Q: What kind of surface does this minibinder cover on its target, a MarR family transcriptional regulator from Actinomycetota?

The target sequence is: MTREPVDEVARIVTAWRRERPDLDVRPMEVLSRVSRLARHLDLARRATFAESGLETWEFDVLSALRRQGEPYRMSPGALLTETLVTSGTMTNRIDRLVEHGLVHRMPSPDDRRGVLVELTEEGLARVDAALELLLQAEEGLLTGLTEADVRHLADLLRDVLAPFDAS

The starting binder is: SEDLKEAVREILENAEPEEQEDAYQALLDFLDALEDIAAANGDDDDAGDEFDLIDELRNIVIEFYRENNEWYRKVFGQ

Backbone model:
């Protein structure tokens, strides 16, 4: 009797090895688990941001600004690049963030017709709180791995992702 | 609209347990697409109401997930 941990992917792989012994199904052992984890994490992140009073799209914009460093400013065009939404969507999102008191618009010092978006004190507090909560929860998921295993996993995933990020 | 909010709740309540994760994802993807459509049409006076409704619908989905998803409650809930 084997005491090996069995998850849903292991059951699926076992079934395919039985039904198609002619096929190499080893990619499923990695990629099906990545896919399942990604779905769990997407929903869990949304729920975590909601606990901080933020929609996911709000976190995406605020965190982009936060990563710039003081004074936490970006042009709307740079925000489009970071968040990969349409120009119309970004304009509406910035308007709503201003209404919520999380960002404000200001004249660009380098472009008399340009506008910059900057975090407010409340926006900074909100995104920092959301990030701390998210990282605390995600670190809990990694507790069973050594630091070396975490680093190795991150490196391997970077290698698999590289063709998509280069495009 | 209250009709659309009720429809979202019914979809979630009626989903089989094995379908719930797909239902959350499909509803959230659909709402993201509606936001893009609303933004593309976004110069009329009703656009703000559409964005508010979309946010409310997202909150319904996520609140249901937070309350009912066993994995989330075990790992992230406390």
């Amino acid at each position: 009797m084997t005491r090996e941990p069995v998850d849903e992917v292991a059951r699926i792989v076992t079934a395919w090895r039985r039904e198609r012994p002619d096929l190499d199904v080893r990619p499923m052992e990695v990629l099906s688990r990545v896919s399942r984890l990604a779905r769990h994490l997407d929903l869990a992140r949304r729920a975590t941001f909601a606990e901080s009073g933020l929609e996911t799209w709000e976190f995406d914009v605020l965190s982009a600004l936060r990563r710039q460093g003081e004074p936490y400013r970006m042009s709307p065009g740079a925000l489009l690049t970071e968040t990969l939404v349409t120009s119309g969507t970004m304009t509406n999102r910035i308007d709503r963030l201003v209404e919520h008191g999380l960002v404000h618009r200001m004249p660009s010092p380098d472009d008399r017709r340009g506008v910059l978006v900057e975090l407010t004190e409340e926006g900074l507090a909100r995104v920092d709180a959301a990030l701390e909560l998210l990282l605390q929860a995600e670190e809990g998921l990694l507790t069973g791995l050594t630091e070396a295993d975490v680093r190795h996993l991150a490196d391997l995933l970077r290698d698999v992702l590289a063709p998509f990020d280069a495009s | 609209s209250e009709d659309l909010k009720e429809a979202v709740r019914e979809i979630l309540e009626n989903a089989e347990p094995e379908e719930q994760e797909d239902a959350y994802q499909a509803l959230l993807d659909f709402l993201d697409a509606l936001e893009d459509i609303a933004a593309a049409n976004g110069d009329d006076d009703d656009a703000g109401d559409e964005f508010d409704l979309i946010d409310e619908l997202r909150n319904i989905v996520i609140e249901f997930y937070r309350e009912n998803n066993e994995w989330y409650r075990k790992v992230f809930g406390q």

A: It covers a mostly helical surface. The target's L43, A44, A47, A137 and L141 form a nonpolar patch, alongside a basic stretch with R39, R46, R93 and R96 and the acidic D42, E51 and E55. The binder meets these with helices 2, 3 and 4. All structures and binding outcomes here are predictions, with no measured affinities behind them.

Q: What does Q25L, in binder helix 2, do to the starting design?

A: It is predicted to be beneficial, and this variant becomes the current lead. Glutamine hydrogen-bonds to target D42, whereas leucine rests against target R39, D42 and L43. Covering L43 and the carbon stems of its neighbors probably outweighs one polar link. Elsewhere, binder D29 gains a salt bridge to target R46 while nearing the like-charged D42, and binder E35 loses its bridge to target R93.

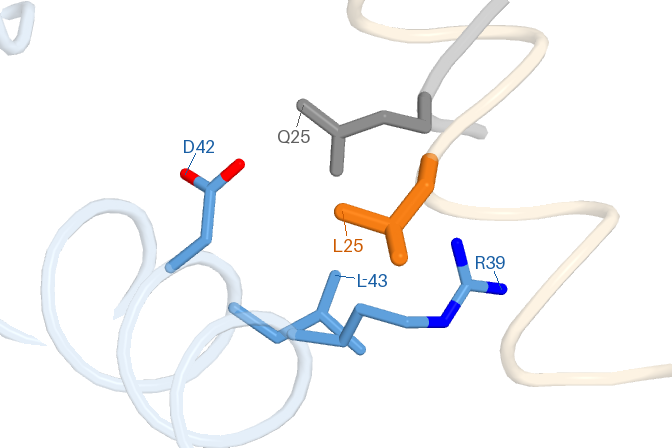
Q25L is shown with the old side chain in gray, the new one in orange, and target R39, D42 and L43 in blue. The close-ups each come from a single predicted structure, whose polar contacts are dashed; the description keeps to bonds found in a majority of the models.

Q: How about L28V/F51H, spanning helices 2 and 3?

A: The pair is predicted to be deleterious and is not kept. Valine still touches target R46, and histidine keeps phenylalanine's contact with target R96 while adding a hydrogen bond. Both offer less nonpolar surface to the arginine stems, which may be the cost, but neither edit is isolated.

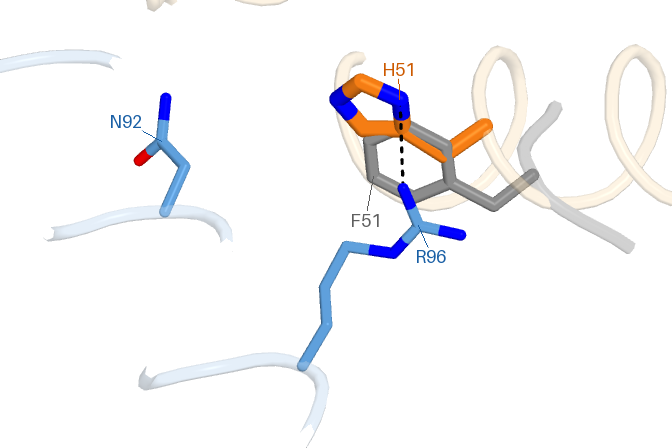
F51H appears beside target N92 and R96.

Q: And lengthening a helix 2 acid with D22E?

A: The predicted effect is neutral, so D22 stays. Either acid forms a salt bridge with target R39, whose flexible side chain can presumably accommodate both lengths.

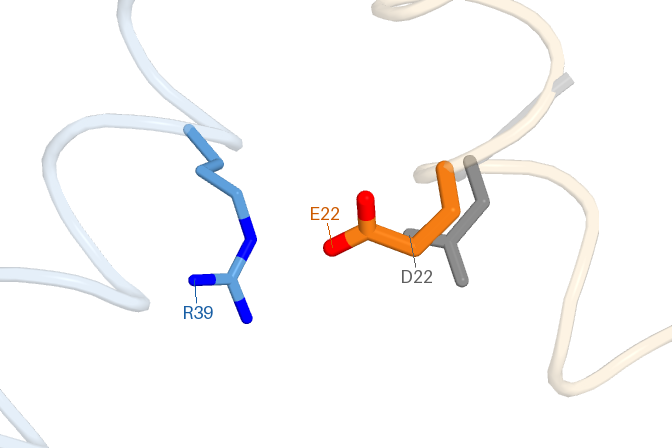
D22E is drawn with target R39.

Q: What comes of Y24E/I62L, in helices 2 and 3?

A: Together they are predicted to be neutral, leaving the current lead in place. Tyrosine lies against target L43, which glutamate only grazes, while leucine retains isoleucine's contacts with target R46 and A47. Gains and losses elsewhere may cancel: binder Y65 reaches target A44, for example, but binder W71 leaves target A137 and G140.

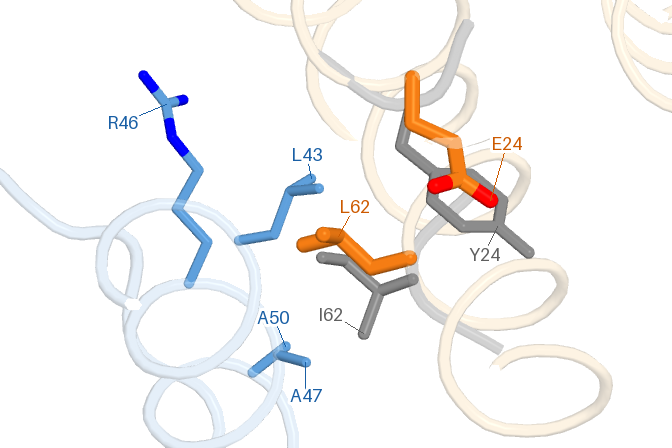
Y24E/I62L is shown with target L43, R46, A47 and A50.

Q: How does L25Y/E35I fare, with both edits in helix 2?

A: This variant is predicted to be strongly deleterious. Tyrosine keeps target R39 but gives up D42 and L43, suggesting that the ring fits poorly where leucine sits. Isoleucine drops glutamate's salt bridge to target R96 and finds no lasting partner. The damage cannot be divided between the two edits.

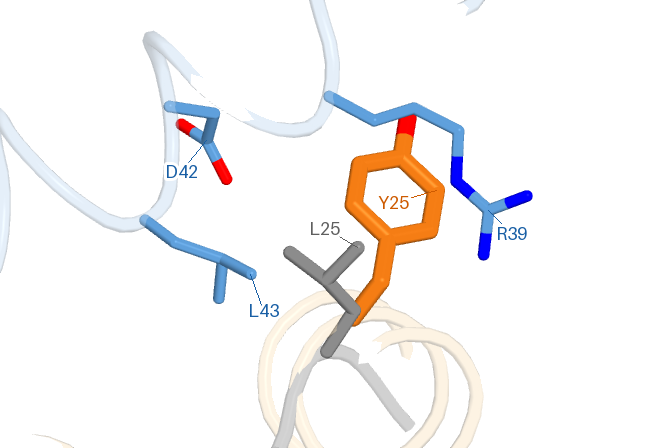
L25Y appears with target R39, D42 and L43.

Q: What if D36R reverses a charge in helix 2?

A: The reversal is predicted to be deleterious. Aspartate only brushes target R93, and arginine makes no stable contact. Farther along the helix, binder L25 loses target D42, and binder D29 loses its bridge to target R46. A positive charge near this basic region may disturb how the helix sits.

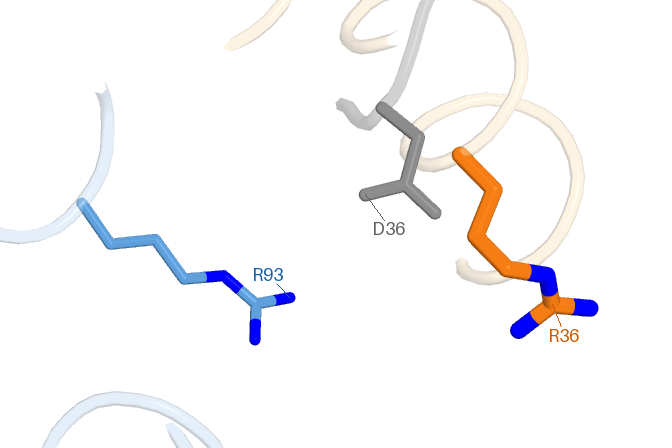
D36R is pictured with target R93.

Q: What about placing an acid at binder position 25, with L25D?

A: L25D is predicted to be deleterious, so leucine remains. Aspartate gains a salt bridge to target R39, but abandons target L43 and sits close to the negative target D42. The new ion pair apparently cannot repay the repulsion and lost packing.

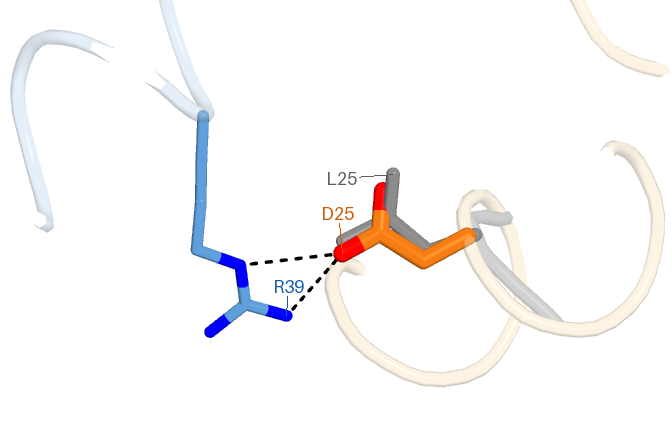
L25D is shown with target R39, with the old binder overlaid on the new pose.

Q: And Y65R/Y72F, replacing tyrosines in helices 3 and 4?

A: The prediction is strongly deleterious. In the current lead, binder Y65 covers target L43 and A47, and binder Y72 also meets A47. The variant cannot be placed reliably on the target, so its new contacts are unknown. A charge on the nonpolar patch is a plausible problem, though the missing hydroxyl at binder position 72 may also matter.

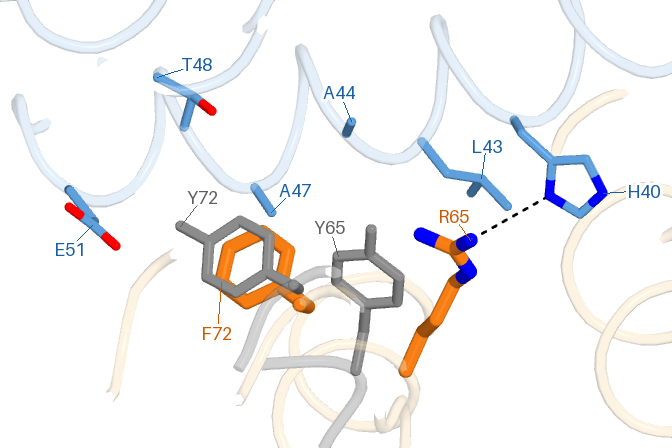
Y65R/Y72F is drawn among target H40, L43, A44, A47, T48 and E51.

Q: What does R66M do in helix 3?

A: It is predicted to be beneficial, and joins Q25L in the current lead. Arginine forms a salt bridge with target E51 and a hydrogen bond to the backbone of target A47. Methionine gives up both bonds and lies against the same residues. A flexible nonpolar chain may suit this edge of the patch because it costs less to remove from water.

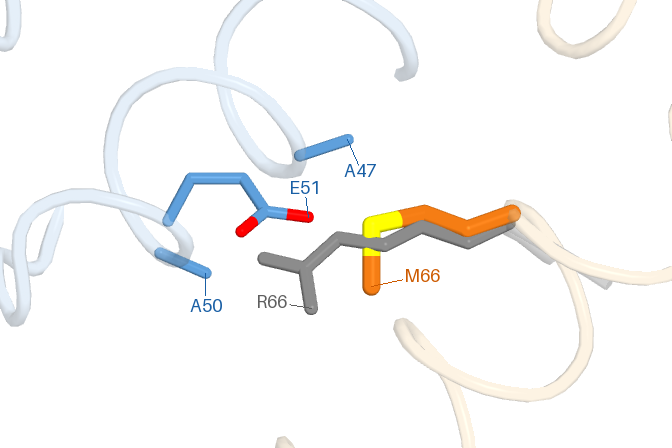
R66M appears beside target A47, A50 and E51.

Q: How does the helix 2 edit E21K turn out?

A: Lysine here is predicted to be strongly deleterious. It touches target H40 and L43, as glutamate does, but loses the hydrogen bond to H40 and brings a positive charge close to target R36. With the packing preserved, repulsion is a likely cause.

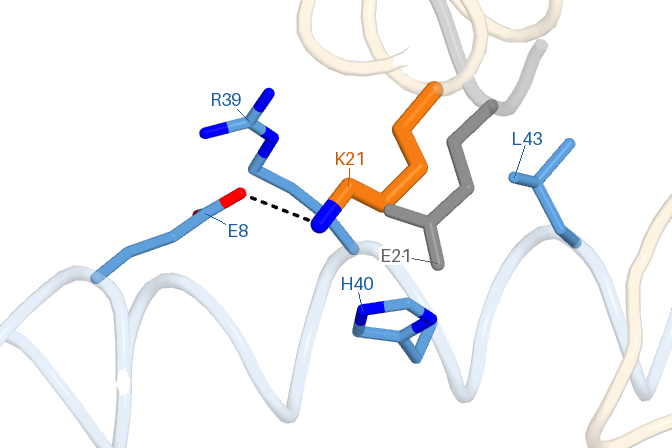
E21K is shown with target E8, R39, H40 and L43.

Q: And D52E, in helix 3?

A: That edit is predicted to be neutral and is not carried forward. Neither acid holds a contact with the target. Some shifts elsewhere, such as binder F51 reaching target N92, bring no net advantage.

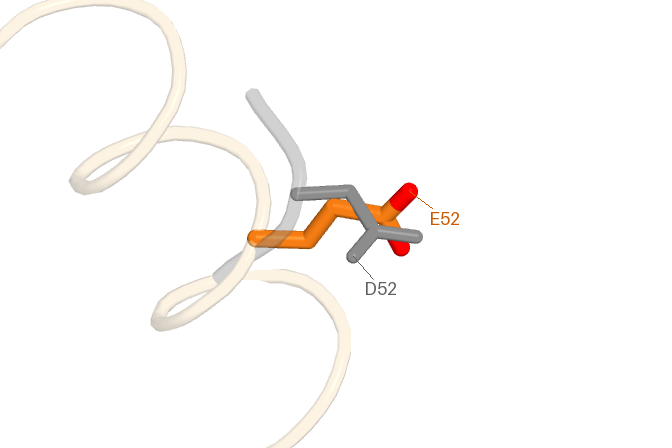
D52E is shown with no target residue near enough to draw.

Q: What happens when A39G removes a methyl group from binder helix 2?

A: The removal is predicted to be deleterious. Alanine only skims target N92, and glycine has no persistent contact, so the interface explains little. Glycine's greater backbone freedom may make the helix less stable.

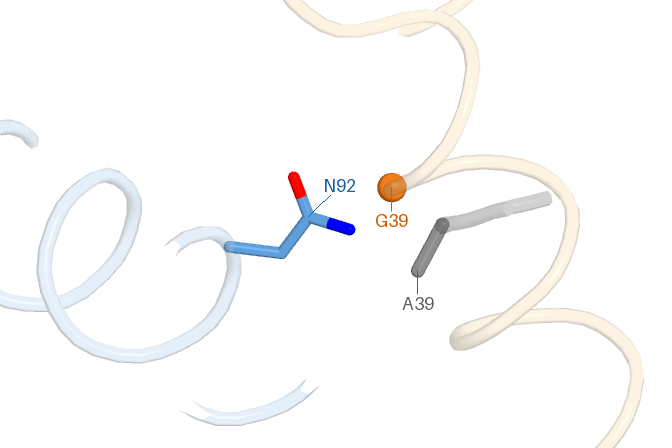
A39G is pictured beside target N92.

Q: What about E21R/D32N, replacing two acids in helix 2?

A: A strongly deleterious effect is predicted. Beforehand, binder E21 hydrogen-bonds to target H40 and binder D32 pairs with target R46; afterward, the modelled arrangement is too uncertain to interpret. Making the binder more positive opposite a basic surface probably hurts, as E21K suggests, but either edit could contribute.

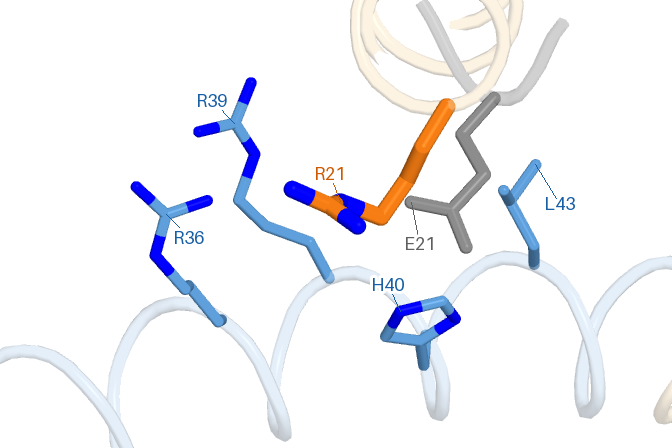
E21R appears with target R36, R39, H40 and L43.

Q: How does E35R compare with the current lead?

A: It is predicted to be strongly deleterious. Glutamate pairs with target R96 while sitting near the like-charged target E55. Arginine swaps those relationships, pairing with E55 and crowding R96 with positive charge. The surrounding basic residues may count for more than that single acid. Binder V75 also loses its backbone hydrogen bond to target Q136.

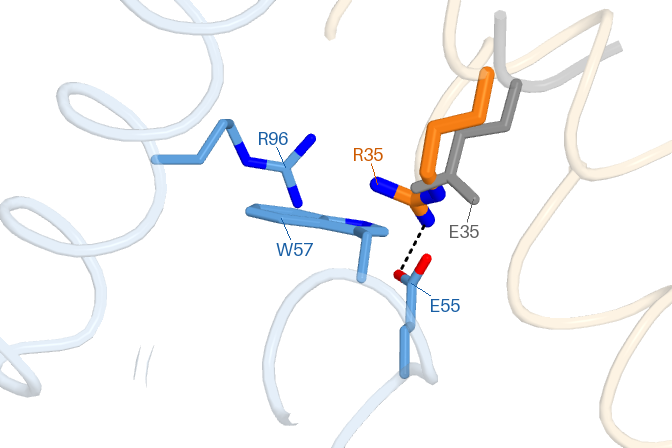
E35R is drawn with target E55, W57 and R96.

Q: And shortening a helix 2 side chain with L25A?

A: Alanine is predicted to be deleterious. It reaches target R39 but not D42 or L43, and binder D29 loses its bridge to target R46. Alongside the glutamine, aspartate and tyrosine variants, this suggests a site that favors both leucine's size and its nonpolar character.

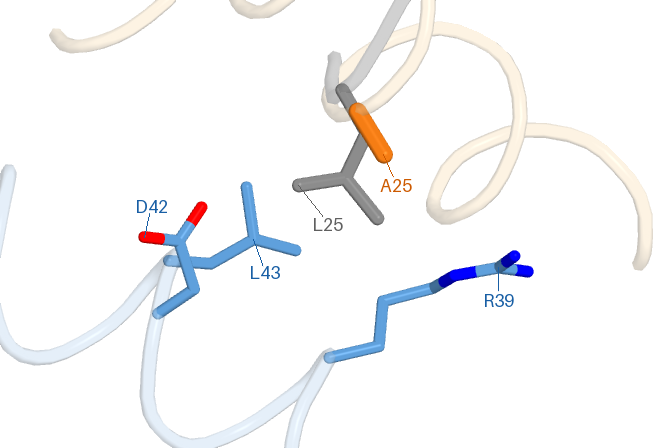
L25A is shown against target R39, D42 and L43.

Q: What does the small polar substitution E35S do?

A: It is predicted to be neutral, and the current lead keeps E35. Serine hardly reaches target R96, losing the salt bridge but also escaping the repulsion from target E55, and these effects may offset each other. The bridge thus seems dispensable, so its loss alone is unlikely to explain E35R or L25Y/E35I.

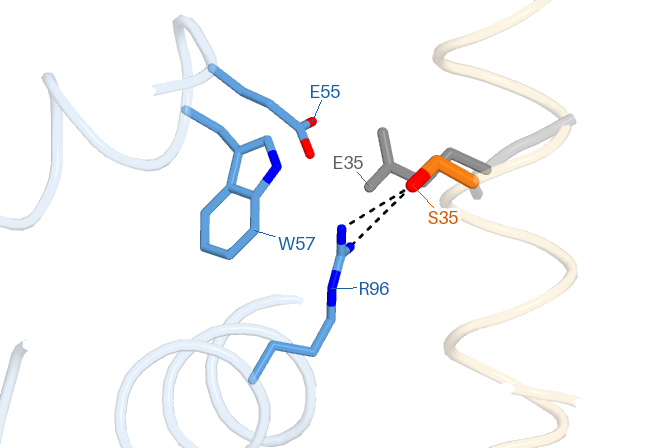
E35S appears near target E55, W57 and R96.

Q: How about E21D/D36E, shortening one helix 2 acid and lengthening another?

A: The combination is predicted to be beneficial, and both edits enter the current lead. Binder D21 stays on target L43 but lets go of H40, so that hydrogen bond appears unnecessary. Binder E36 lightly touches target L84, V85, T89 and R93, where aspartate grazes only R93. Nearby, binder E35 regains its bridge to R93, and binder A39 settles against target T89 and N92. The helix may sit better with its charges preserved, though neither edit can be credited alone.

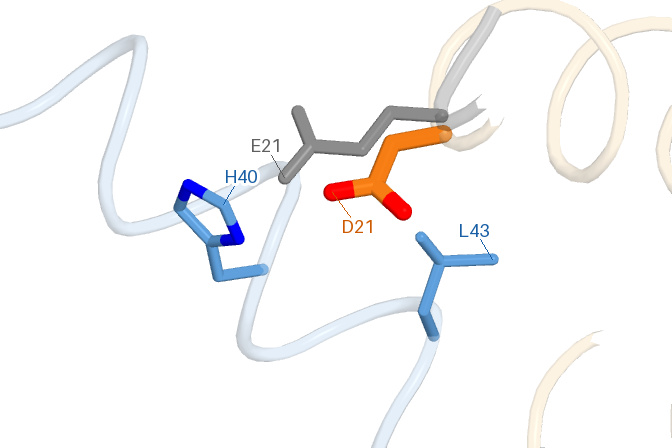
E21D is pictured with target H40 and L43.

Q: What does I62L do by itself in helix 3?

A: On this lead, it is predicted to be deleterious. Isoleucine spans target R46, A47 and A50, whereas leucine holds only R46, so the position of the branch seems to matter. In the neutral Y24E/I62L variant, leucine keeps A47 and has no A50 contact to lose, which suggests that its cost depends on the surrounding sequence.

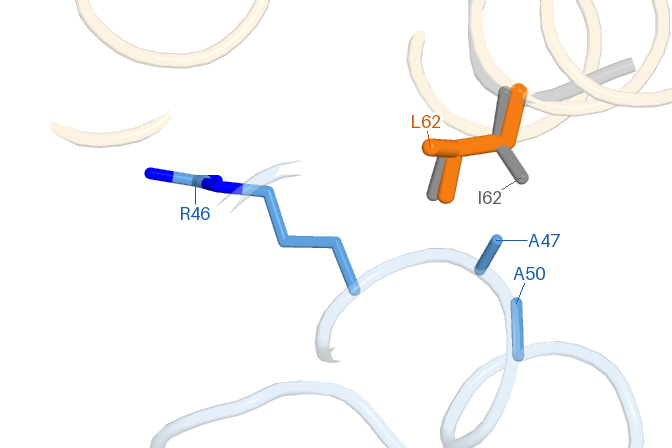
I62L is drawn beside target R46, A47 and A50.

Q: Which design comes out best overall?

A: The best carries E21D/Q25L/D36E/R66M. Relative to the start, these edits together are predicted to be strongly beneficial, and the interface is modelled with confidence.

Its sequence is: SEDLKEAVREILENAEPEEQDDAYLALLDFLDALEEIAAANGDDDDAGDEFDLIDELRNIVIEFYMENNEWYRKVFGQ

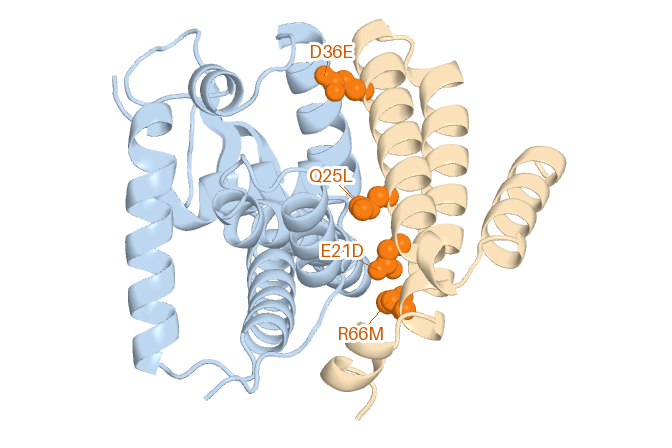
The whole final complex shows the target in pale blue and the binder in pale orange, with the E21D/Q25L/D36E/R66M side chains as orange spheres.

Q: What, then, does this target want from a binder?

A: The predictions favor well-fitted nonpolar side chains along the target helix bearing L43 and A47: leucine at binder position 25, isoleucine at 62 and methionine at 66. Binder Y24, Y65 and Y72 add aromatic cover, while binder L28 and F51 lie against target R46 and R96, although these five are only edited in pairs. Binder W71, V75 and F76 extend the interface toward target Q136 through L141, with no alternatives tested.

Opposite the target's arginines, the predictions favor an acidic helix 2, with binder D22 pairing with target R39, binder D29 and D32 with target R46, and aspartate at 21 combined with glutamate at 36. Binder position 22 accepts either acid, 35 accepts glutamate or serine, and 39 prefers alanine to glycine. They disfavor positive charge at binder positions 21, 35 and 36, and possibly 65, as well as small or polar side chains at 25, even one that gains a salt bridge.